Side-chain substitutions in an antibody against the SPT6 S1 domain

The surface this antibody covered had two characters. On one side, a set of strands presented isoleucine, glutamine, threonine and lysine side chains. On the other, a loop carrying neighbouring aspartates, a glycine and an arginine led toward a stretch of helix. This surface belonged to our target, the S1 motif domain of the transcription elongation factor SPT6 homolog from Arabidopsis thaliana.

The target sequence was: GRIVQASVRRLQNGRAICVLDSGLTGMLMKEDFSDDGRDIVDLADQLKEGDILTCKIKSIQKQRYQVFLICK

The binder was an antibody Fv, and it started as: VH: QVQLVQSGAEVKKPGASVKVSCKAFGYTFTKSNIHWVRQAPGQGLEWVGWIYPKSGKTKYAQKFQGRVTMTRDTSISTAYMELSRLRSDDTAVYYCARLWDRVSPRQKEVWGQGTMVTVSS VL: DIQMTQSPSSVSASVGDRVTIACRASQDVDGFVNWYQQRPGKAPQLLIYAASFLQSGVPSRFSGSGSGTDFTLTINSLQPEDFATYYCQQSYKGIRTFGGGTKLEIK

Computed backbone of the complex, before any changes:
């Protein structure tokens, strides 16, 4: 539930693959993108490589050293 | 250079409507919400609502529901706010702004110069 | 809609002082509180976003903290340019609410 910043590294398959300031990989799914009422069909309409997101950690994938992010 | 340029000052009578324009320069107009914020003379800031220019979707503060309409024309990168049934306590400077949000953090906030709307009998 | 209660409404301070301004939300806002500075006749400027992140170009003497419903802005070692009005703003779930403001005046 902690707020973190994540830099968008790649956009693919309905998700954003990000790098956190700790070096961990963060995954942002399309459905977890926004709660301000913007209906997002394609994440690439809103994001590009290098964008910095301010999101929460939704869950941790320990075996892969990855986290899932939620920006809504 | 990124900027928002608003229409000029308005003087209105109670019961009338006002429509303020906000033209965007230097960024992709459709990617970010345009917010409207007002400030009565000597008073604090008050959020009115936002419009998402790509879809035209809006969200209004409860206080303004039913009196405010936000629109846009994407062909000229311009957002509009129309406030109806004006009363004297609507006298304020009205700002349009691209505000920080959690999914567009690399964007600097951009505020228009403000539009003074004076409602007097 | 979420209310933001800001205190104090005004404070008198001297150059070099440390000032703390408080803001309380009417419900948990998930850490999404921003702080703005407004000088007379100017549009507001963002200082702090998401409780504690410093906006680019903002001096490090500004800091923010808080969680749940209680948030603070701290200005260490006030400078002459810091005498302005400060607003908190919640930005939870696409709705924005400003606090009532704190006018910081020279003593």
């Amino acid at each position: 539930g902690r707020i973190v910043q994540a830099s968008v590294r790649r956009l693919q398959n309905g998700r954003a693959i990000c790098v956190l300031d700790s070096g961990l990989t963060g995954m942002l799914m399309k459905e977890d993108f926004s709660d301000d009422g913007r209906d997002i069909v394609d994440l690439a309409d809103q994001l590009k490589e290098g964008d910095i997101l301010t999101c929460k950690i939704k869950s941790i994938q320990k075996q892969r050293y990855q986290v899932f992010l939620i920006c809504k | 250079q990124v900027q928002l340029v608003q229409s000029g000052a308005e003087v209105k009578k109670p019961g009338a409507s006002v429509k303020v324009s906000c033209k965007a320069f230097g960024y992709t107009f459709t990617k970010s919400n345009i917010h409207w914020v007002r400030q009565a003379p000597g008073q604090g800031l008050e959020w009115v609502g936002w419009i998402y220019p790509k879809s035209g979707k809006t969200k209004y503060a409860q206080k303004f529901q039913g009196r405010v309409t936000m629109t846009r024309d994407t062909s000229i990168s311009t957002a509009y706010m129309e406030l109806s049934r004006l009363r004297s306590d609507d006298t304020a400077v009205y700002y349009c702004a691209r505000l920080w949000d959690r999914v567009s953090p690399r964007q600097k906030e951009v505020w228009g110069q403000g539009t003074m709307v004076t409602v007097s009998s | 809609d979420i209310q933001m209660t800001q205190s104090p409404s005004s404070v008198s301070a001297s150059v070099g002082d440390r000032v703390t301004i408080a803001c309380r939300a009417s419900q948990d806002v998930d850490g999404f509180v921003n702080w703005y500075q407004q000088r007379p006749g100017k549009a507001p400027q963002l200082l702090i976003y998401a409780a504690s992140f410093l906006q680019s170009g903002v001096p490090s003497r500004f800091s923010g903290s808080g969680s749940g419903t209680d948030f603070t802005l701290t200005i260490n070692s006030l400078q002459p340019e810091d005498f302005a009005t400060y607003y908190c703003q919640q930005s939870y779930k696409g709705i924005r609410t400003f606090g009532g403001g704190t006018k910081l005046e020279i003593k």

Every structure and binding effect I describe was predicted, and none was measured. Numbering runs sequentially along each chain and follows no antibody scheme. Binder residues carry the label VH or VL, and the others belong to the target. A script chose each substitution and applied it to the best design so far, which I call the parent.

We began with VL F32W, in CDR-L1, for which the model expected binding to rise. The phenylalanine had rested against target I3. Tryptophan kept that contact and also reached T54 and K56, while the backbone of VL D30 gained a hydrogen bond to K56 and VH R102 lost its packing against T54. The larger ring probably covered the strands more fully. This design became the parent.

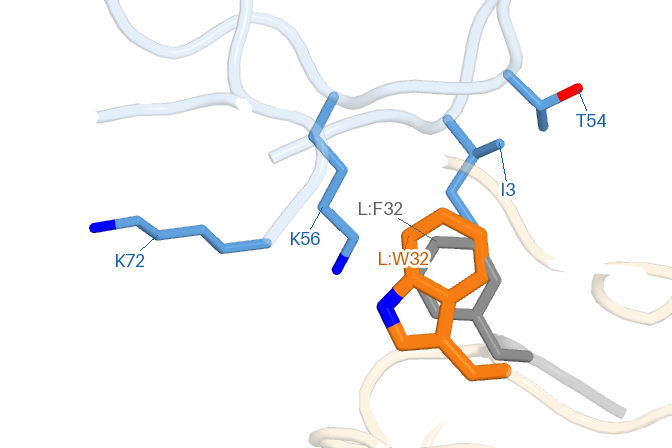
VL F32W is shown with target I3, T54, K56 and K72, with the old side chain gray, the new one orange and target residues blue, as in all the close-ups. In every panel, a dashed line is a polar contact in that particular model; some don't hold up in repeat predictions, and the text doesn't count them.

For VH R106L, in CDR-H3, the affinity prediction showed no real departure from the parent. Arginine had lain against target K48 and formed a salt bridge with D51, whereas leucine settled against I52. Either the salt bridge was worth little or the new hydrophobic contact made up for it. The parent stayed as it was.

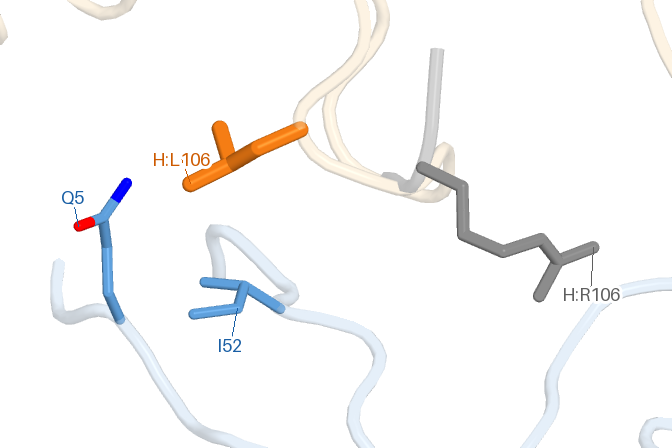
VH R106L is shown with target Q5 and I52, the old binder laid onto the new pose.

Introduced into the parent, VL F53P, in CDR-L2, produced a large loss in predicted binding. The phenylalanine had covered target I3 and Q5. The variant could not be placed reliably on the target, so I have no new contacts to describe. Proline removed the aromatic ring and would also have constrained the backbone, and either could have contributed. The substitution was dropped.

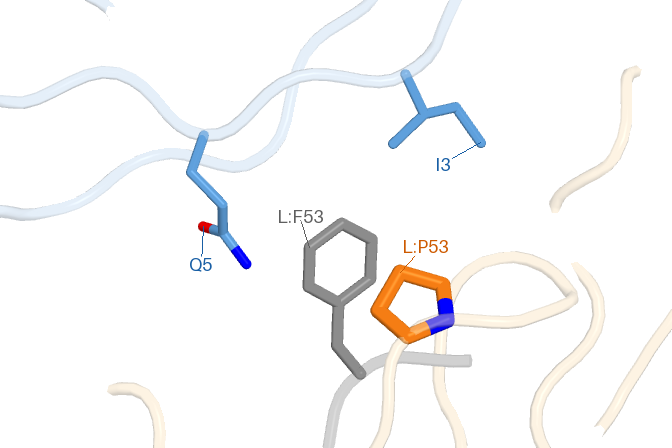
VL F53P is shown with target I3 and Q5.

The takeaway for VL Y49Q, in the framework, was that predicted binding held steady. Tyrosine had hydrogen bonded to target Q5, while glutamine only grazed Q5 and T54. Elsewhere, among other shifts, VH S104 replaced VH Y52 as a hydrogen-bond partner of Q46, and VL W32 reached K72. The tyrosine's bond seemed dispensable, but the substitution was not kept.

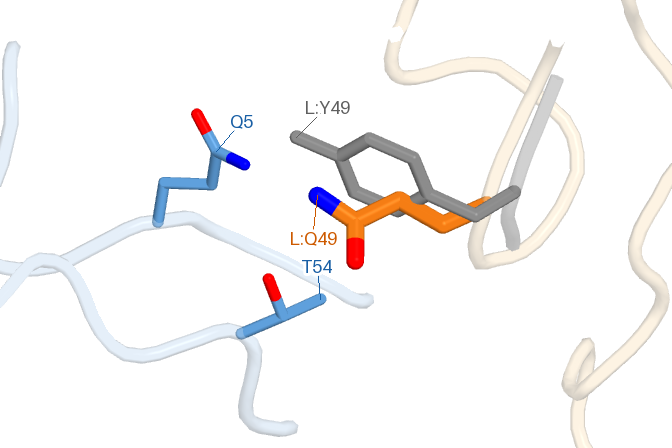
VL Y49Q is shown with target Q5 and T54.

The VH S32Y variant, altered in CDR-H1, looked in the model like neither a better nor a worse binder than the parent. Serine had made no lasting contact, and even the much larger tyrosine only brushed target R38. Next door, VH K31 traded a hydrogen bond to the D45 backbone for packing against Q46. The added ring apparently found little to hold, and serine stayed.

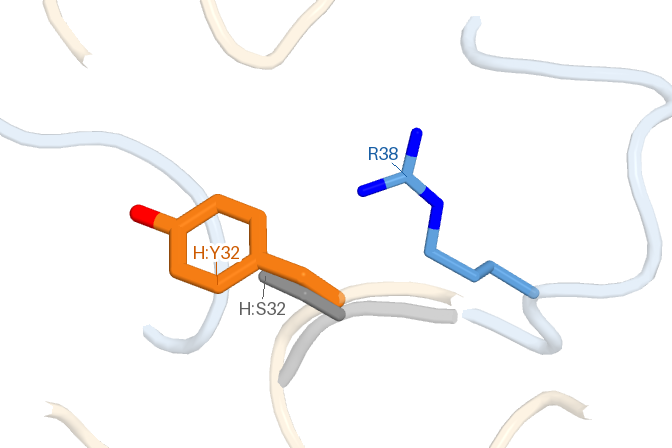
VH S32Y is shown with target R38.

For VH W100N, in CDR-H3, the model expected binding to hold. Tryptophan had leaned on target T54, and asparagine had no stable partner. However, VH P105 now packed against T54, and the backbone of VH R102 gained a hydrogen bond to it. The rest of the loop may have compensated for the missing ring. The parent was unchanged.

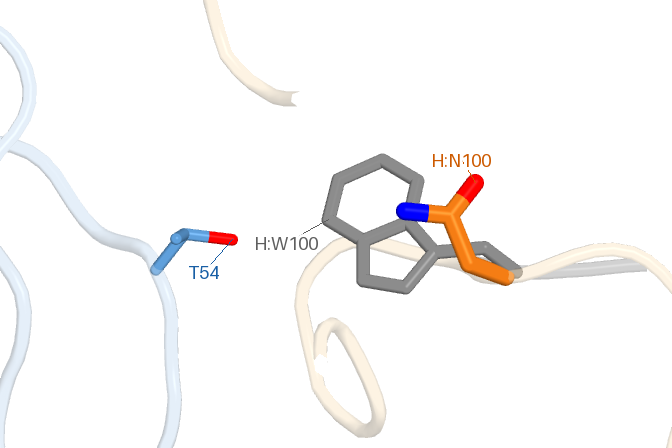
VH W100N is shown with target T54.

With VL S91N, in CDR-L3, the affinity prediction was an improvement over the parent. Neither serine nor asparagine touched the target consistently, so direct contacts did not explain it. Elsewhere, VH R102 gained packing against target K72, VL W32 gained a hydrogen bond to the K72 backbone, and VH N33 moved its hydrogen bond from the side chain of D36 to the backbone. Asparagine may have acted indirectly, by adjusting the surrounding loops. It was carried forward, making the parent VL F32W+S91N.

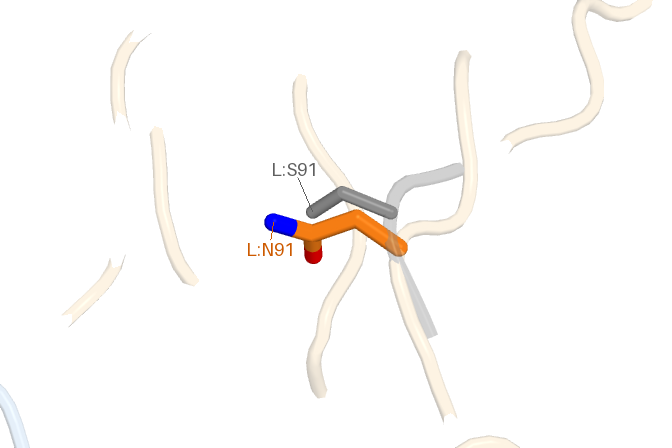
VL S91N is shown with no target residue close enough to be drawn.

Placed in that parent, VL F53G produced a loss in predicted binding. The phenylalanine's packing against target I3 and Q5 disappeared, and glycine, having no side chain, offered nothing in its place. A new hydrogen bond from the backbone of VL G94 to D35 was apparently too little to make up for uncovering the strand. Phenylalanine stayed.

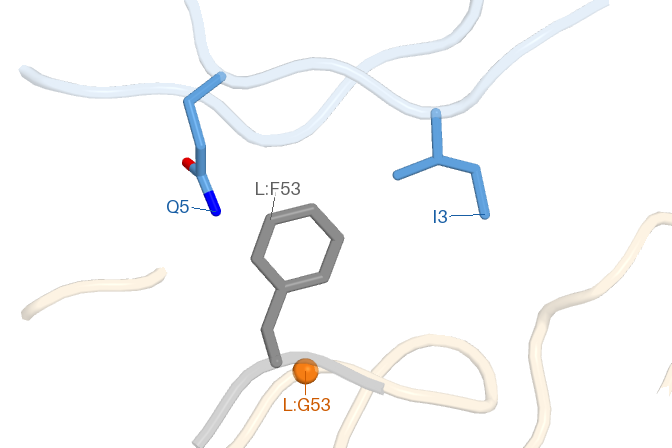
VL F53G is shown with target I3 and Q5.

The message from VL A50Y, in CDR-L2, was that predicted binding deteriorated sharply. Alanine had sat against target I3, and with tyrosine the model found no trustworthy arrangement of the complex. My inference is that a space suited to a methyl group could not take a whole ring, although there was no reliable structure to confirm a clash. This design was set aside.

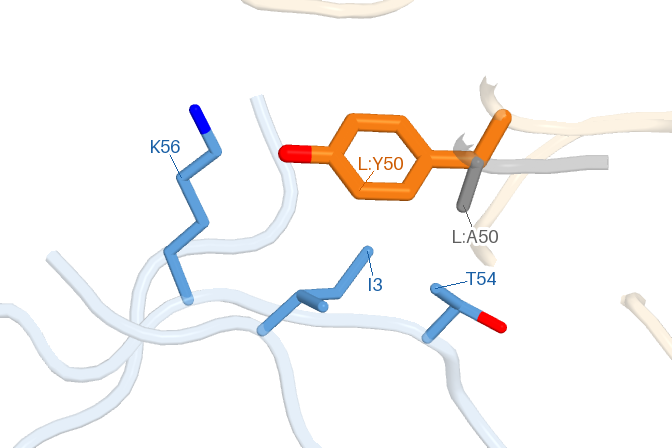
VL A50Y is shown with target I3, T54 and K56.

The VH R106M variant was predicted to bind about as well as the parent. In this parent the arginine lay against target I52, while methionine made no persistent contact, and VH R102 also lost its packing against K72. Leucine and methionine had now both replaced this arginine at no clear cost, which suggested that its charge contributed little. The parent kept arginine.

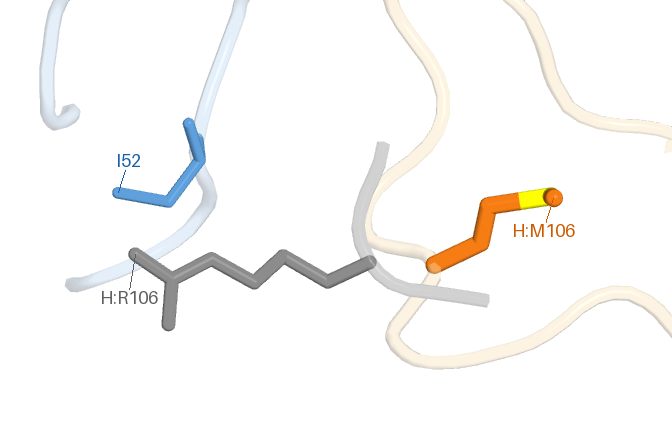
VH R106M is shown with target I52.

For VH W50K, in CDR-H2, the model expected binding to fall. Tryptophan had lain across target D36 and G37, and lysine failed to engage the target steadily. VH R102 also lost its salt bridge with D35, and VH N33 its hydrogen bond to the D36 backbone. You might expect a positive charge to suit an acidic loop, but glycine leaves the backbone exposed, and a broad, flat ring probably fitted that surface better. Lysine was not kept.

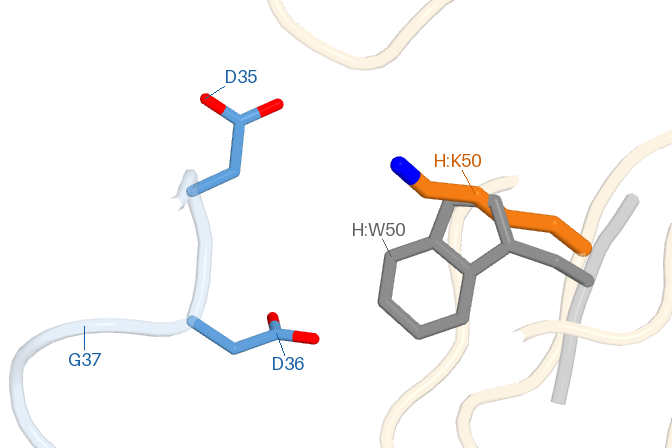
VH W50K is shown with target D35, D36 and G37.

For VL Y92D, in CDR-L3, the computed affinity marked an improvement over the parent. Tyrosine had only skimmed target D35, and aspartate made no regular contact. VH N33 gained packing and a hydrogen bond with R38. Against that, VH Y52 lost its bond to Q46, VH W100 and VH R102 lost contacts with T54, and VH D101 came near the like charge of D35. These mixed changes gave no clear explanation for the gain. The parent became VL F32W+S91N+Y92D.

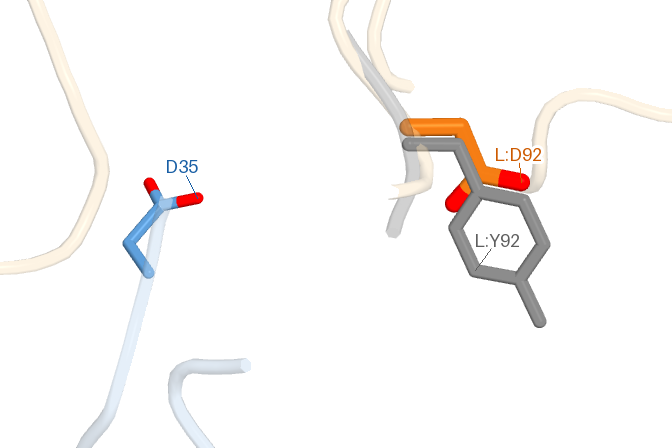
VL Y92D is shown with target D35.

Introduced into this parent, VL D30L, in CDR-L1, weakened predicted binding. Aspartate had packed against target K56, formed a salt bridge with it, and hydrogen bonded to it through the backbone. Leucine, similar in size but uncharged, kept only the backbone bond. The salt bridge between VL R96 and D36 also went. The likeliest reading was that K56 favoured an acidic partner, and aspartate stayed.

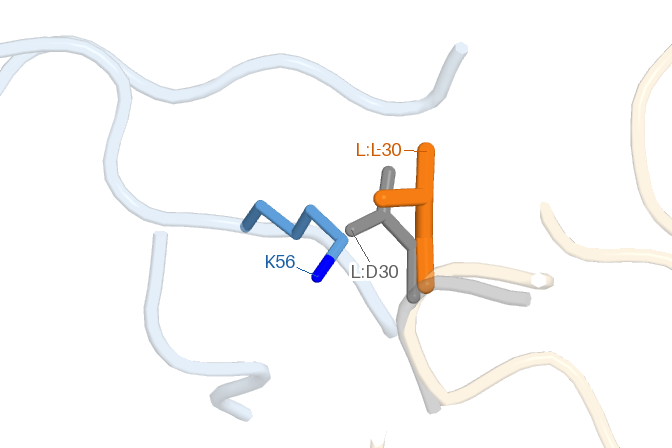
VL D30L is shown with target K56.

The takeaway for VH W50R was that modelled binding deteriorated greatly. Arginine still packed against target D36 and added a hydrogen bond to its backbone, but it lost the tryptophan's contact with G37, and VH N33 let go of R38. Both flexible, positive replacements had fared poorly here, again pointing to the value of the ring. The contacts did not make clear why arginine's loss was so large. The parent kept tryptophan.

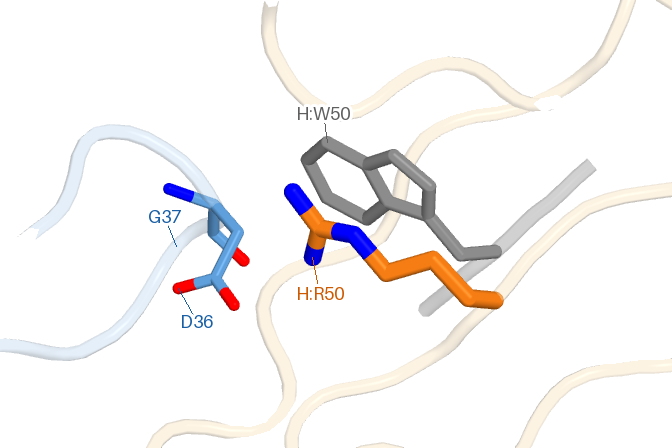
VH W50R is shown with target D36 and G37.

The VL F53N variant looked, by prediction, like a worse binder than the parent. Here phenylalanine had spanned target I3, Q5 and T54. Asparagine offered just a hydrogen bond to Q5, while VL Y49 lost its own bond to Q5 and its packing against T54. As with proline and glycine, the result was consistent with a need for broad nonpolar cover on these strands. The substitution was dropped.

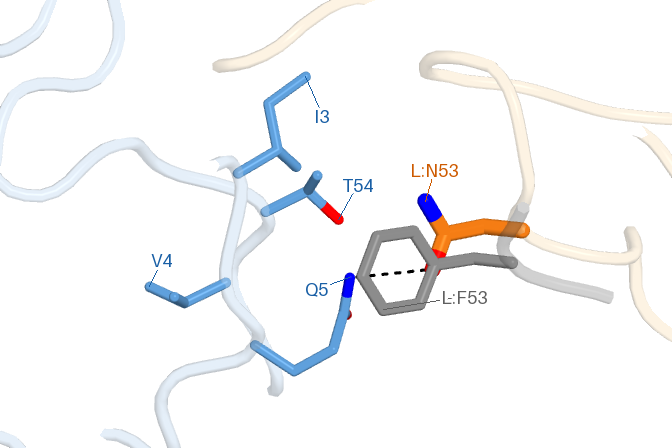
VL F53N is shown with target I3, V4, Q5 and T54.

The best design overall was therefore VL F32W+S91N+Y92D, with VH unchanged. It was predicted to bind far better than the starting design, with moderate confidence in the modelled interface.

Its sequence was: VH: QVQLVQSGAEVKKPGASVKVSCKAFGYTFTKSNIHWVRQAPGQGLEWVGWIYPKSGKTKYAQKFQGRVTMTRDTSISTAYMELSRLRSDDTAVYYCARLWDRVSPRQKEVWGQGTMVTVSS VL: DIQMTQSPSSVSASVGDRVTIACRASQDVDGWVNWYQQRPGKAPQLLIYAASFLQSGVPSRFSGSGSGTDFTLTINSLQPEDFATYYCQQNDKGIRTFGGGTKLEIK

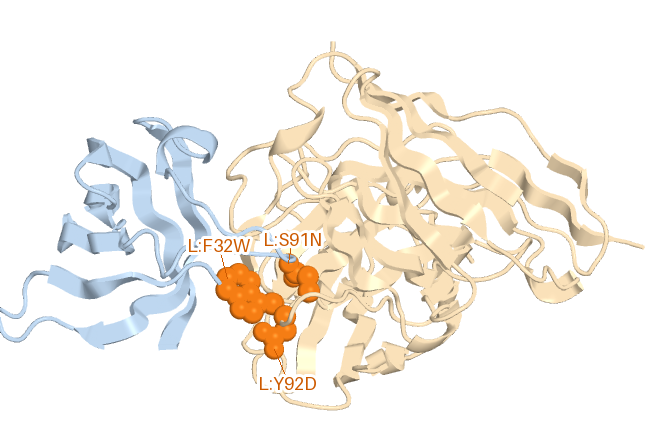
The whole final complex is shown with the target pale blue, the binder pale orange and the side chains of VL F32W+S91N+Y92D as orange spheres.

So what did this target want from a binder? On the strands around target I3, Q5, T54 and K56, the predictions favoured aromatic cover from VL W32 and VL F53, a small side chain at VL A50, and an acid at VL D30 to meet K56. On the loop, they favoured the flat ring of VH W50 over D36 and G37. The final model also paired VH R102 with D35, VL R96 with D36 and VH D101 with R38, though no substitution tested those residues. In CDR-L3, VL N91 and VL D92 were preferred without steadily touching the target, while VH positions 32, 100 and 106 and VL position 49 tolerated the replacements tried.

The predictions argued against removing the ring of VL F53, crowding VL position 50, trading the charge of VL D30 for a hydrophobic side chain, or replacing VH W50 with a positive residue, however acidic the loop beside it looked.